# Designing a minibinder for a transcobalamin-like protein

The target is a transcobalamin-like C-terminal domain-containing protein from Paramuricea clavata, and the sequence shown may be a single domain of it.

Target sequence: MVAVSTISVSVELVFANYTNANFIPAMTLSVSEGTKAFEILEMASQQNPCYRFQFQTFSIGRFITRICCLEQDPSADFYWLLYKNGQLSHLGVDVLTPANGDTITFKYQNV

Starting binder, 83 residues: SVEELIAKMEPVLDEMGDDPIPPEDEELFLEFIKILIKLLRVADAMEKGEEPSISPEELRELIKEGEKVRKMMKERIEEKRRQ

In silico complex, binder last:
């Protein structure tokens, strides 16, 4: 058996429409190397209720539909998008695999 | 059809590889993923026997825009591979 290295990954939430977003602190988690963004959000939700989330499964993967109190609003084109180190990810939560020291961001934004 | 366009758009995501979206391509990608999500929601409603939340005219426009954005994304990916 080969031990898998433990890495440090930060997760944060960004949303422009709520004045109170600043009280939801970013979280730094110790995870196994190879852990996907979905699992990281799941771990965050277990430690902080403000990271509770909902998702919908499509053919291309799981899409986050709600974090904390903010539901996506397709009619107004508001969605939860995934960023890594400040850059928009085209990889979904089931695929994006952060490295040690990475920050992933779930951003509620008008598209 | 909706499912036909979805099947054409999905492989584009795989073709993008692992690199982050460059800032100059963000607007195009956001339009692409927005349209794809809307199509997926329509397909899901239809599979469940529910009325889609958008009109037939809106759906026709969504499909037209989806074909346009898919082509633009494919061209952008091919352009970057040549560099």
């Amino acid at each position: 058996m080969v031990a898998v290295s433990t890495i440090s990954v930060s997760v944060e939430l960004v949303f422009a429409n709520y004045t109170n977003a600043n009280f939801i602190p970013a979280m730094t988690l110790s995870v196994s190397e190879g852990t996907k963004a979905f699992e990281i959000l799941e771990m965050a939700s277990q430690q902080n209720p403000c990271y509770r989330f909902q998702f919908q499964t499509f053919s291309i993967g799981r899409f986050i539909t709600r974090i904390c109190c903010l539901e996506q609003d397709p009619s107004a084109d508001f969605y939860w998008l995934l960023y890594k180190n400040g850059q928009l990810s085209h990889l979904g939560v089931d695929v994006l695999t952060p490295a040690n020291g990475d920050t992933i961001t779930f951003k509620y934004q008008n598209v | 059809s909706v499912e036909e366009l979805i099947a054409k758009m999905e492989p584009v995501l795989d073709e993008m590889g692992d690199d982050p979206i460059p800032p100059e391509d963000e607007e195009l990608f956001l339009e692409f993923i927005k349209i794809l999500i809307k199509l997926l929601r329509v397909a899901d409603a239809m599979e469940k026997g529910e009325e889609p939340s958008i009109s037939p005219e809106e759906l026709r426009e969504l499909i037209k825009e989806g074909e346009k954005v898919r082509k633009m994304m494919k061209e952008r990916i091919e352009e970057k591979r040549r560099q």

The target's site combines aromatic strand residues (F58, F63, Y79) with loop residues including I60, D77, L88, H90 and V111. The binder meets it with two helices and the loop between them. All structures and outcomes here are computed, and none has been confirmed by experiment.

Each variant adds mutations to the current lead, the best binder so far, and is compared with it. The starting binder is the first lead.

## D18R and I33E

Q: Binder loop residue D18 grazes target H90 and L91, while I33 in helix 2 rests on target F63. Do D18R and I33E weaken the interaction?

A: Yes, the predicted interaction is far weaker, and no reliable pose emerges. A charge against the F63 ring is a plausible cause, though D18R may contribute.

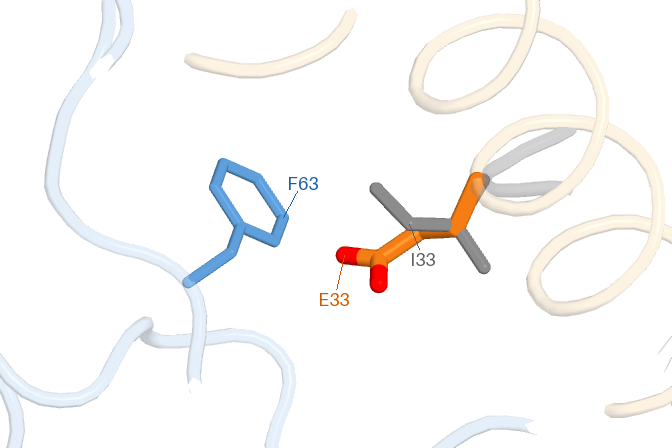
I33E beside target F63, with the old side chain in gray, the new one in orange and target residues in blue. The close-ups each come from a single predicted structure, whose polar contacts are dashed; the text counts only contacts that most of the models share.

## I6L and K38R

Q: Binder I6 in helix 1 has no steady target contact, and K38 in helix 2 forms a salt bridge with target D77. Rate I6L with K38R: helps, hurts, or neutral?

A: It hurts predicted binding. L6 stays uninvolved and R38 keeps the bridge, but binder K34 loses its hydrogen bond to the target's V111 backbone. The bulkier arginine may disturb its neighbor.

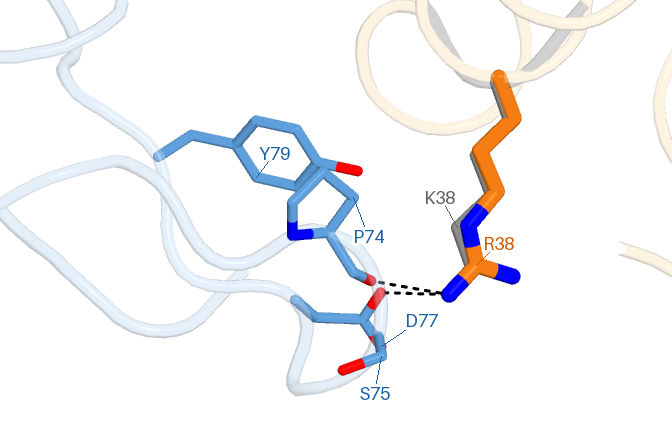
K38R with target P74, S75, D77 and Y79.

## I37V and L40M

Q: In binder helix 2, I37 touches target F63 and Y79, and L40 touches target F58 and I60. Does the variant with I37V and L40M gain or lose affinity?

A: It is predicted to lose a great deal and cannot be placed with confidence. Valine may underfill the aromatic patch, or methionine may fit less snugly than leucine.

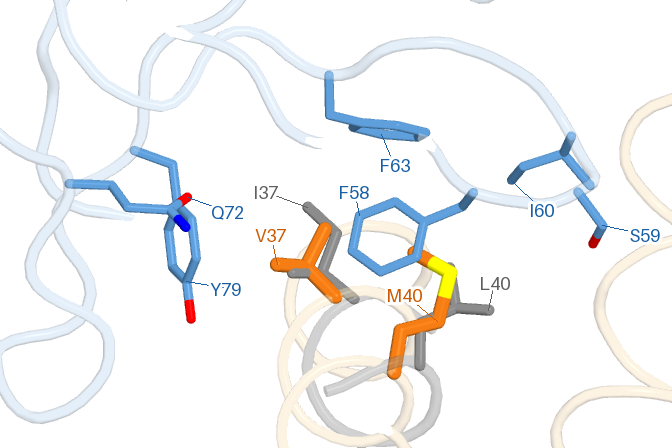
I37V and L40M near target F58, I60, F63 and Y79.

## K34I

Q: Binder K34 in helix 2 lies against target D77, Y79 and V111, forming a salt bridge with D77 and a hydrogen bond to the V111 backbone. What does K34I do to target engagement?

A: Weaker engagement is predicted. I34 still touches Y79 and V111 but makes neither polar link, which probably explains the decline. Binder I37 gains target F58, while binder P20 and I21 lose their packing against target Q87 and L88, respectively.

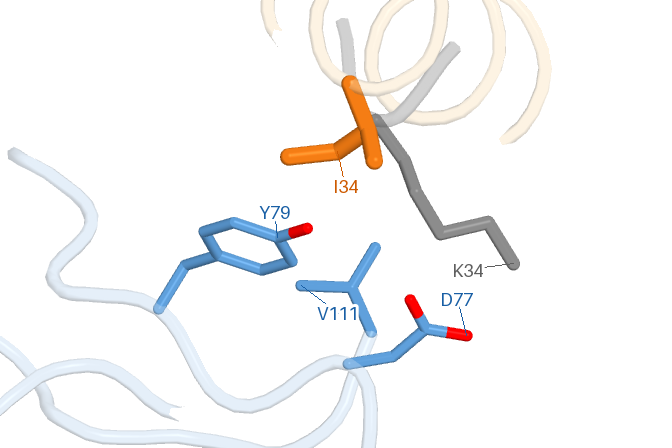
K34I with target D77, Y79 and V111.

## L40W

Q: Binder L40 sits against the nonpolar target residues F58 and I60. Does L40W make the association less stable?

A: Yes, the modelled association is less stable. W40 keeps both partners, but binder K34 loses its hydrogen bond to target V111. The large indole ring may nudge helix 2 out of position.

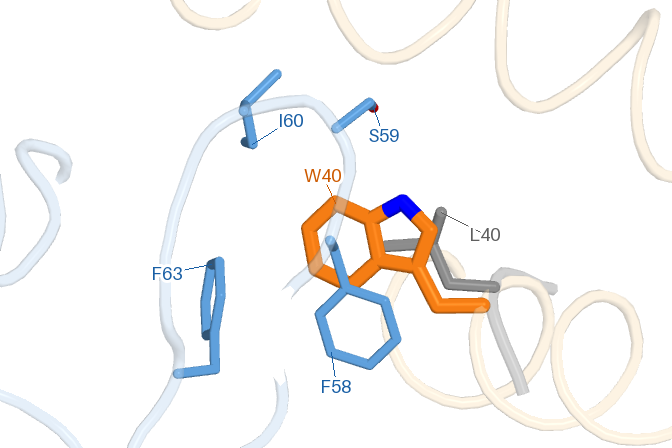
L40W with target F58, S59, I60 and F63.

## L13V and D19S

Q: Binder L13 in helix 1 leans on target I60, and loop residue D19 brushes target H90. Is L13V with D19S a gain, a loss, or neutral for binding?

A: A predicted loss. V13 no longer reaches I60, and both new residues only skim H90. The shorter valine probably leaves the hydrophobic I60 less well covered.

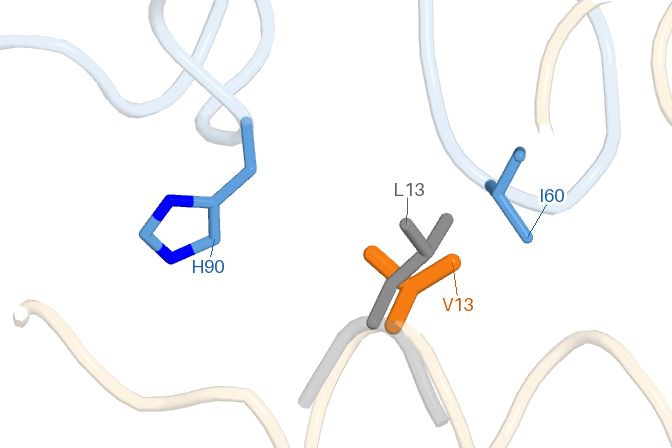
L13V with target I60 and H90.

## E10L and L40H

Q: Binder E10 in helix 1 hydrogen-bonds to target S59 and touches I60, while binder L40 covers target F58 and I60. Do E10L and L40H weaken the interaction?

A: Yes, the prediction is much weaker, with no dependable pose. A leucine side chain cannot hydrogen-bond to S59, and histidine brings polarity to an oily patch. Either could be responsible.

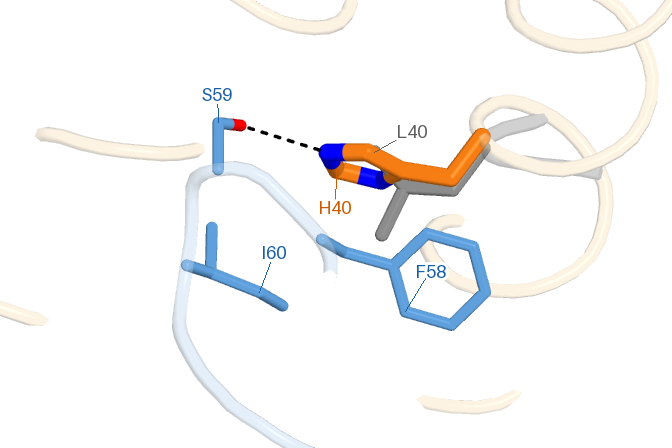
L40H with target F58, S59 and I60.

## I37L

Q: Binder I37 lies against the rings of target F63 and Y79. Does I37L help, hurt, or make no difference?

A: It helps predicted binding, and this variant becomes the current lead. L37 has the same partners, so the contacts alone do not explain the gain. Leucine branches farther from the backbone and favors helices more than isoleucine does, which may improve the fit.

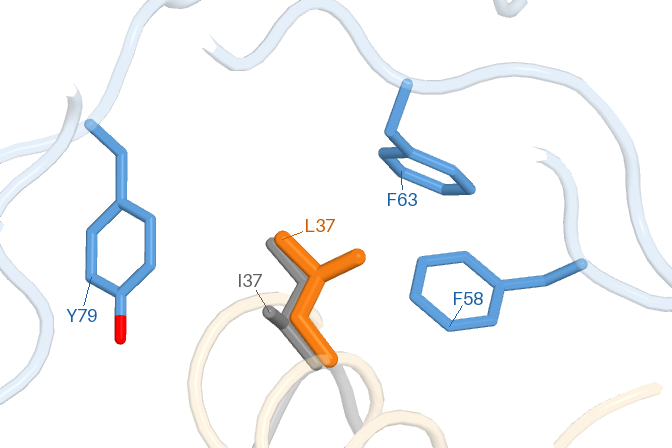
I37L with target F58, F63 and Y79.

## K34D

Q: Binder K34 pairs with target D77, lies along Y79 and hydrogen-bonds to the V111 backbone. What is the consequence of K34D for engagement?

A: Engagement is expected to be far weaker, and no trustworthy pose is found. Aspartate probably repels D77, and it lacks both the reach of lysine and its hydrogen-bond donor.

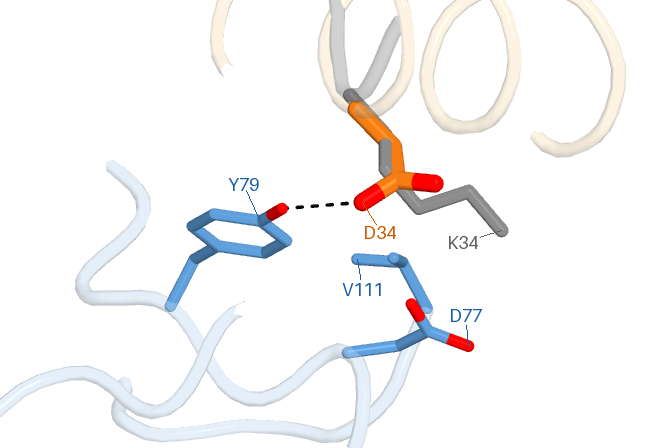
K34D with target D77, Y79 and V111.

## D18Y and I21Y

Q: In the binder loop, D18 makes only glancing contact with target H90 and L91, while I21 nestles against target L88 and H90. Do D18Y and I21Y destabilize the association?

A: Yes, its predicted stability falls sharply. Y18 finds no steady partner, and Y21 keeps only H90. Binder G17 loses its backbone hydrogen bond to H90, and binder K34 comes off target Y79. The loop may be unable to accommodate so much bulk.

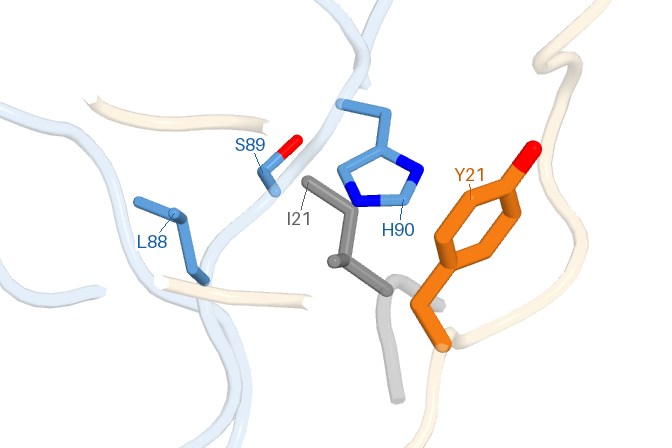
I21Y with target L88, S89 and H90.

## L30F and K38I

Q: In binder helix 2, L30 contacts target L88 and V111, and K38 pairs with target D77. Could you tell me whether L30F with K38I loses or gains affinity?

A: Predicted affinity drops steeply, and the pose is uncertain. Isoleucine cannot form the salt bridge, and a rigid phenyl ring may crowd L88 and V111. The two effects cannot be separated here.

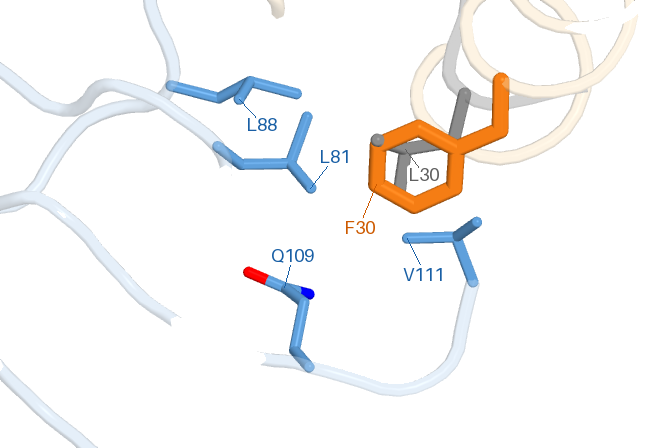
L30F with target L81, L88, Q109 and V111.

## I33K and L40H

Q: Binder I33 meets target F63, and binder L40 meets target F58 and I60. What would you predict for engagement after I33K and L40H?

A: Computed engagement is much weaker. Both new residues keep the old partners, so lost contacts are not the explanation. The likely cost is burying charged or polar groups against nonpolar side chains.

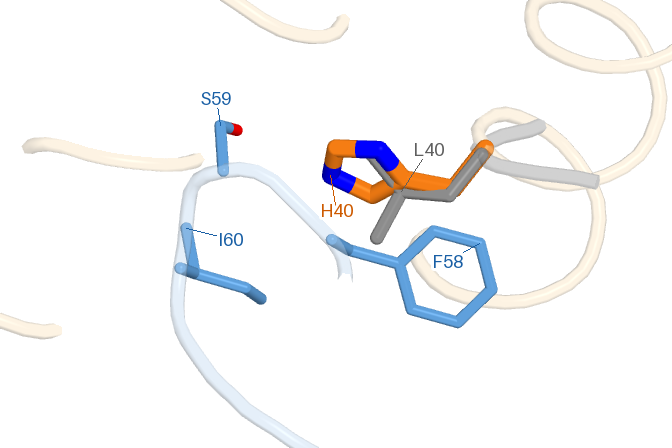
L40H beside target F58, S59 and I60.

## L37A

Q: Binder L37 rests on target F63 and Y79. Does L37A make the association less stable?

A: Yes, far less stable in the prediction, which gives no convincing pose. Alanine's methyl group probably leaves a gap over the rings, consistent with the poor showing of the variant containing I37V.

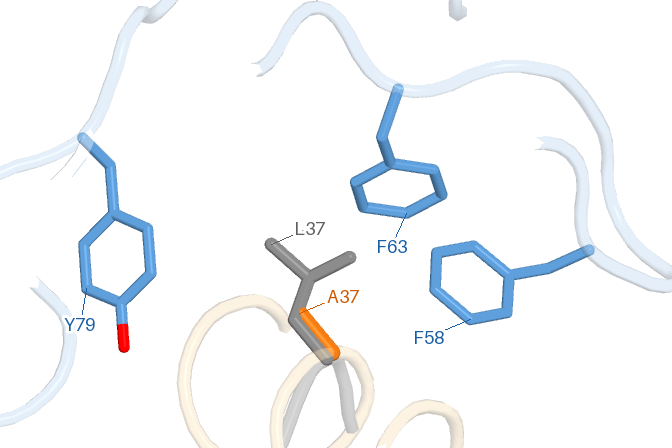
L37A with target F58, F63 and Y79.

## G17Y and K34H

Q: The backbone of binder loop residue G17 hydrogen-bonds to target H90, and binder K34 engages target D77, Y79 and V111. How would you label G17Y with K34H: gain, loss, or neutral?

A: A loss in predicted binding. Y17 has no steady contact, although the binder's D18 backbone now bonds to H90 and its D19 touches and bonds to target S89. H34 keeps its neighbors but trades the D77 salt bridge for a hydrogen bond and loses the bond to V111. The new loop contacts apparently do not compensate.

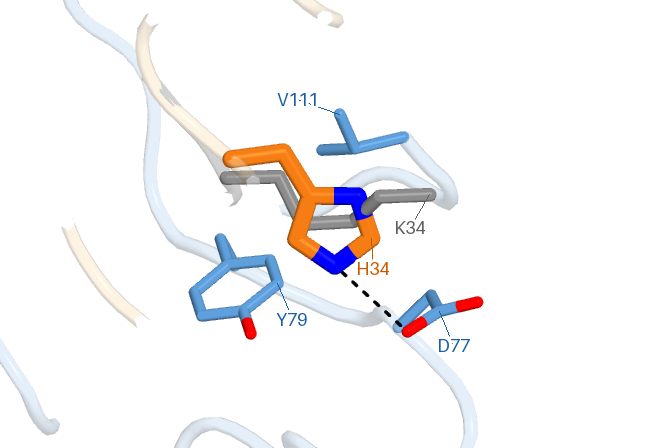
K34H with target D77, Y79 and V111.

## D18A and E26Y

Q: Binder D18 lightly touches target H90 and L91, and E26 in helix 2 sits against target L88. Do D18A and E26Y weaken the interaction?

A: Yes, the modelled interaction weakens greatly, leaving no reliable contacts to explain why. Tyrosine may be too bulky beside L88, or removing the aspartate may change the loop's shape.

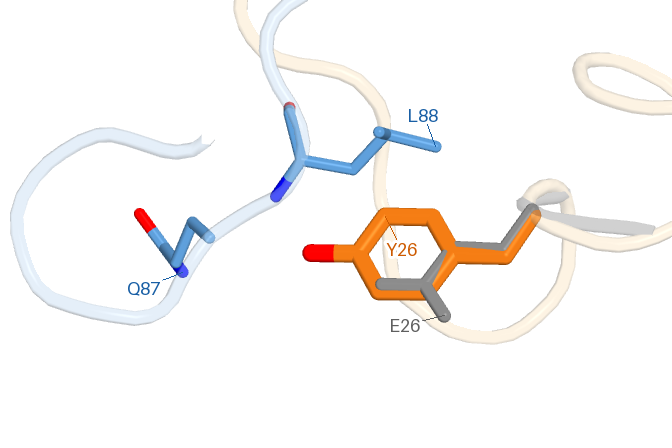
E26Y with target Q87 and L88, with the variant laid onto the earlier design's pose.

## I21V and L30M

Q: Binder I21 touches target L88 and H90, and binder L30 touches target L88 and V111. Rate I21V with L30M: helps, hurts, or neutral?

A: It helps predicted binding, and both mutations join I37L in the current lead. V21 keeps both partners and makes a backbone-to-backbone hydrogen bond with L88, seen in the starting binder but not in the previous lead. M30 adds target L81 to its contacts. A better-seated loop or methionine's flexible reach could account for the gain.

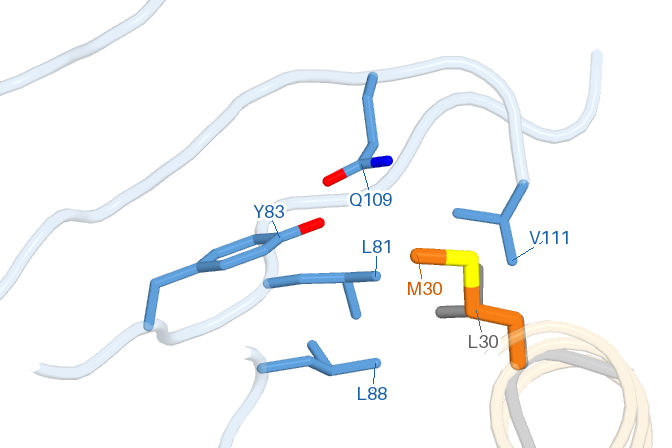
L30M with target L81, Y83, L88 and V111.

## F29M and M30A

Q: In binder helix 2, F29 lies on target L88 and H90, and M30 reaches target L81, L88 and V111. What do F29M and M30A do to engagement?

A: Stronger engagement is predicted, and this variant becomes the current lead. M29 keeps both partners, while A30 scarcely reaches its three. Binder E26 gains a hydrogen bond to the target's L88 backbone, and binder R41 gains contact with target F58. Binder E10 and V21 lose their hydrogen bonds to target S59 and L88, and binder I33 leaves target F63. Smaller side chains may let helix 2 settle differently, but these mixed changes offer no clear explanation.

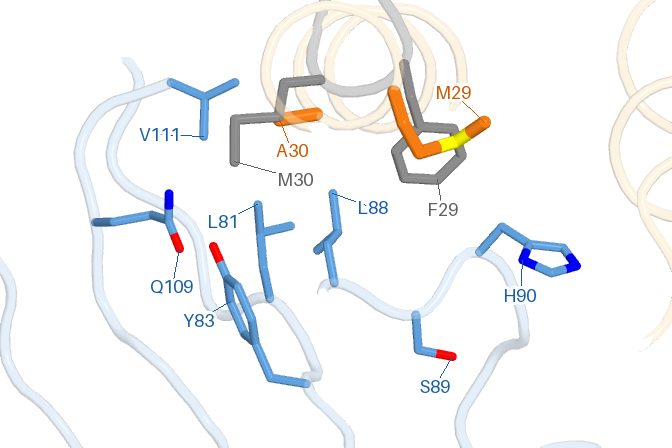
F29M and M30A near target L81, L88, H90 and V111.

## E26V and L40M

Q: Binder E26 touches target L88 and hydrogen-bonds to its backbone, while binder L40 now contacts target F58, I60 and F63. Do E26V and L40M make the association less stable?

A: Yes, it is predicted to be much less stable, so the current lead stands. Both positions keep their packing partners, but V26 cannot make the hydrogen bond. That loss may be the cause, though L40M also appears in an earlier variant that fares badly.

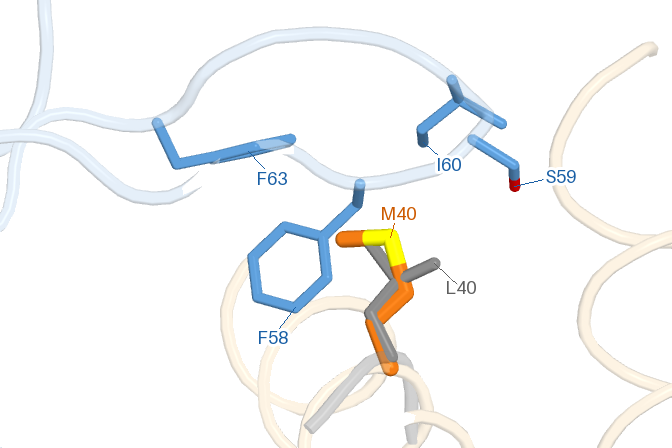
L40M with target F58, S59, I60 and F63.

## The design with I21V, F29M, L30A and I37L

The best design overall carries these four mutations, with position 30 reaching alanine by way of methionine. Its predicted binding is far better than that of the starting binder, and its interface is modelled with confidence.

Final sequence: SVEELIAKMEPVLDEMGDDPVPPEDEELMAEFIKILLKLLRVADAMEKGEEPSISPEELRELIKEGEKVRKMMKERIEEKRRQ

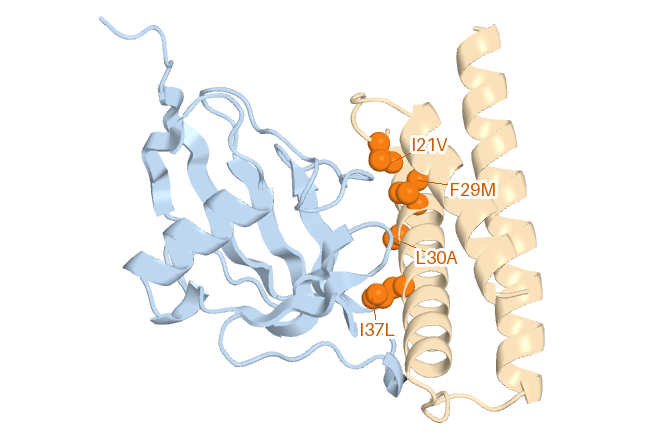
The whole final complex, with the target in pale blue, the binder in pale orange and side chains that differ from the start as orange spheres.

## What this target wants from a binder

The predictions favor medium-sized hydrophobic side chains over target F58, I60, F63 and Y79. Binder L37 and L40 cover this patch, flanked by E10, L36 and R41. Leucine at 37 is the only improvement isolated by a single mutation. Alanine there and tryptophan at 40 are each disfavored, as are paired mutations that put a charge at 33, histidine or methionine at 40, or valine at 13.

Near target D77, the predictions favor lysines at binder positions 34 and 38. The evidence is clearest for K34, which combines a salt bridge, a hydrogen bond and nonpolar contact. An acidic residue there is especially costly.

Around target L88 and H90, the favored binder keeps G17 and E26 for their hydrogen bonds and uses compact or flexible side chains in V21, M29 and A30. Every variant that introduces an aromatic ring at 17, 18, 21, 26 or 30 fares worse. Each of these carries two mutations, so the predicted preference for avoiding extra bulk applies more safely to the region than to any one position.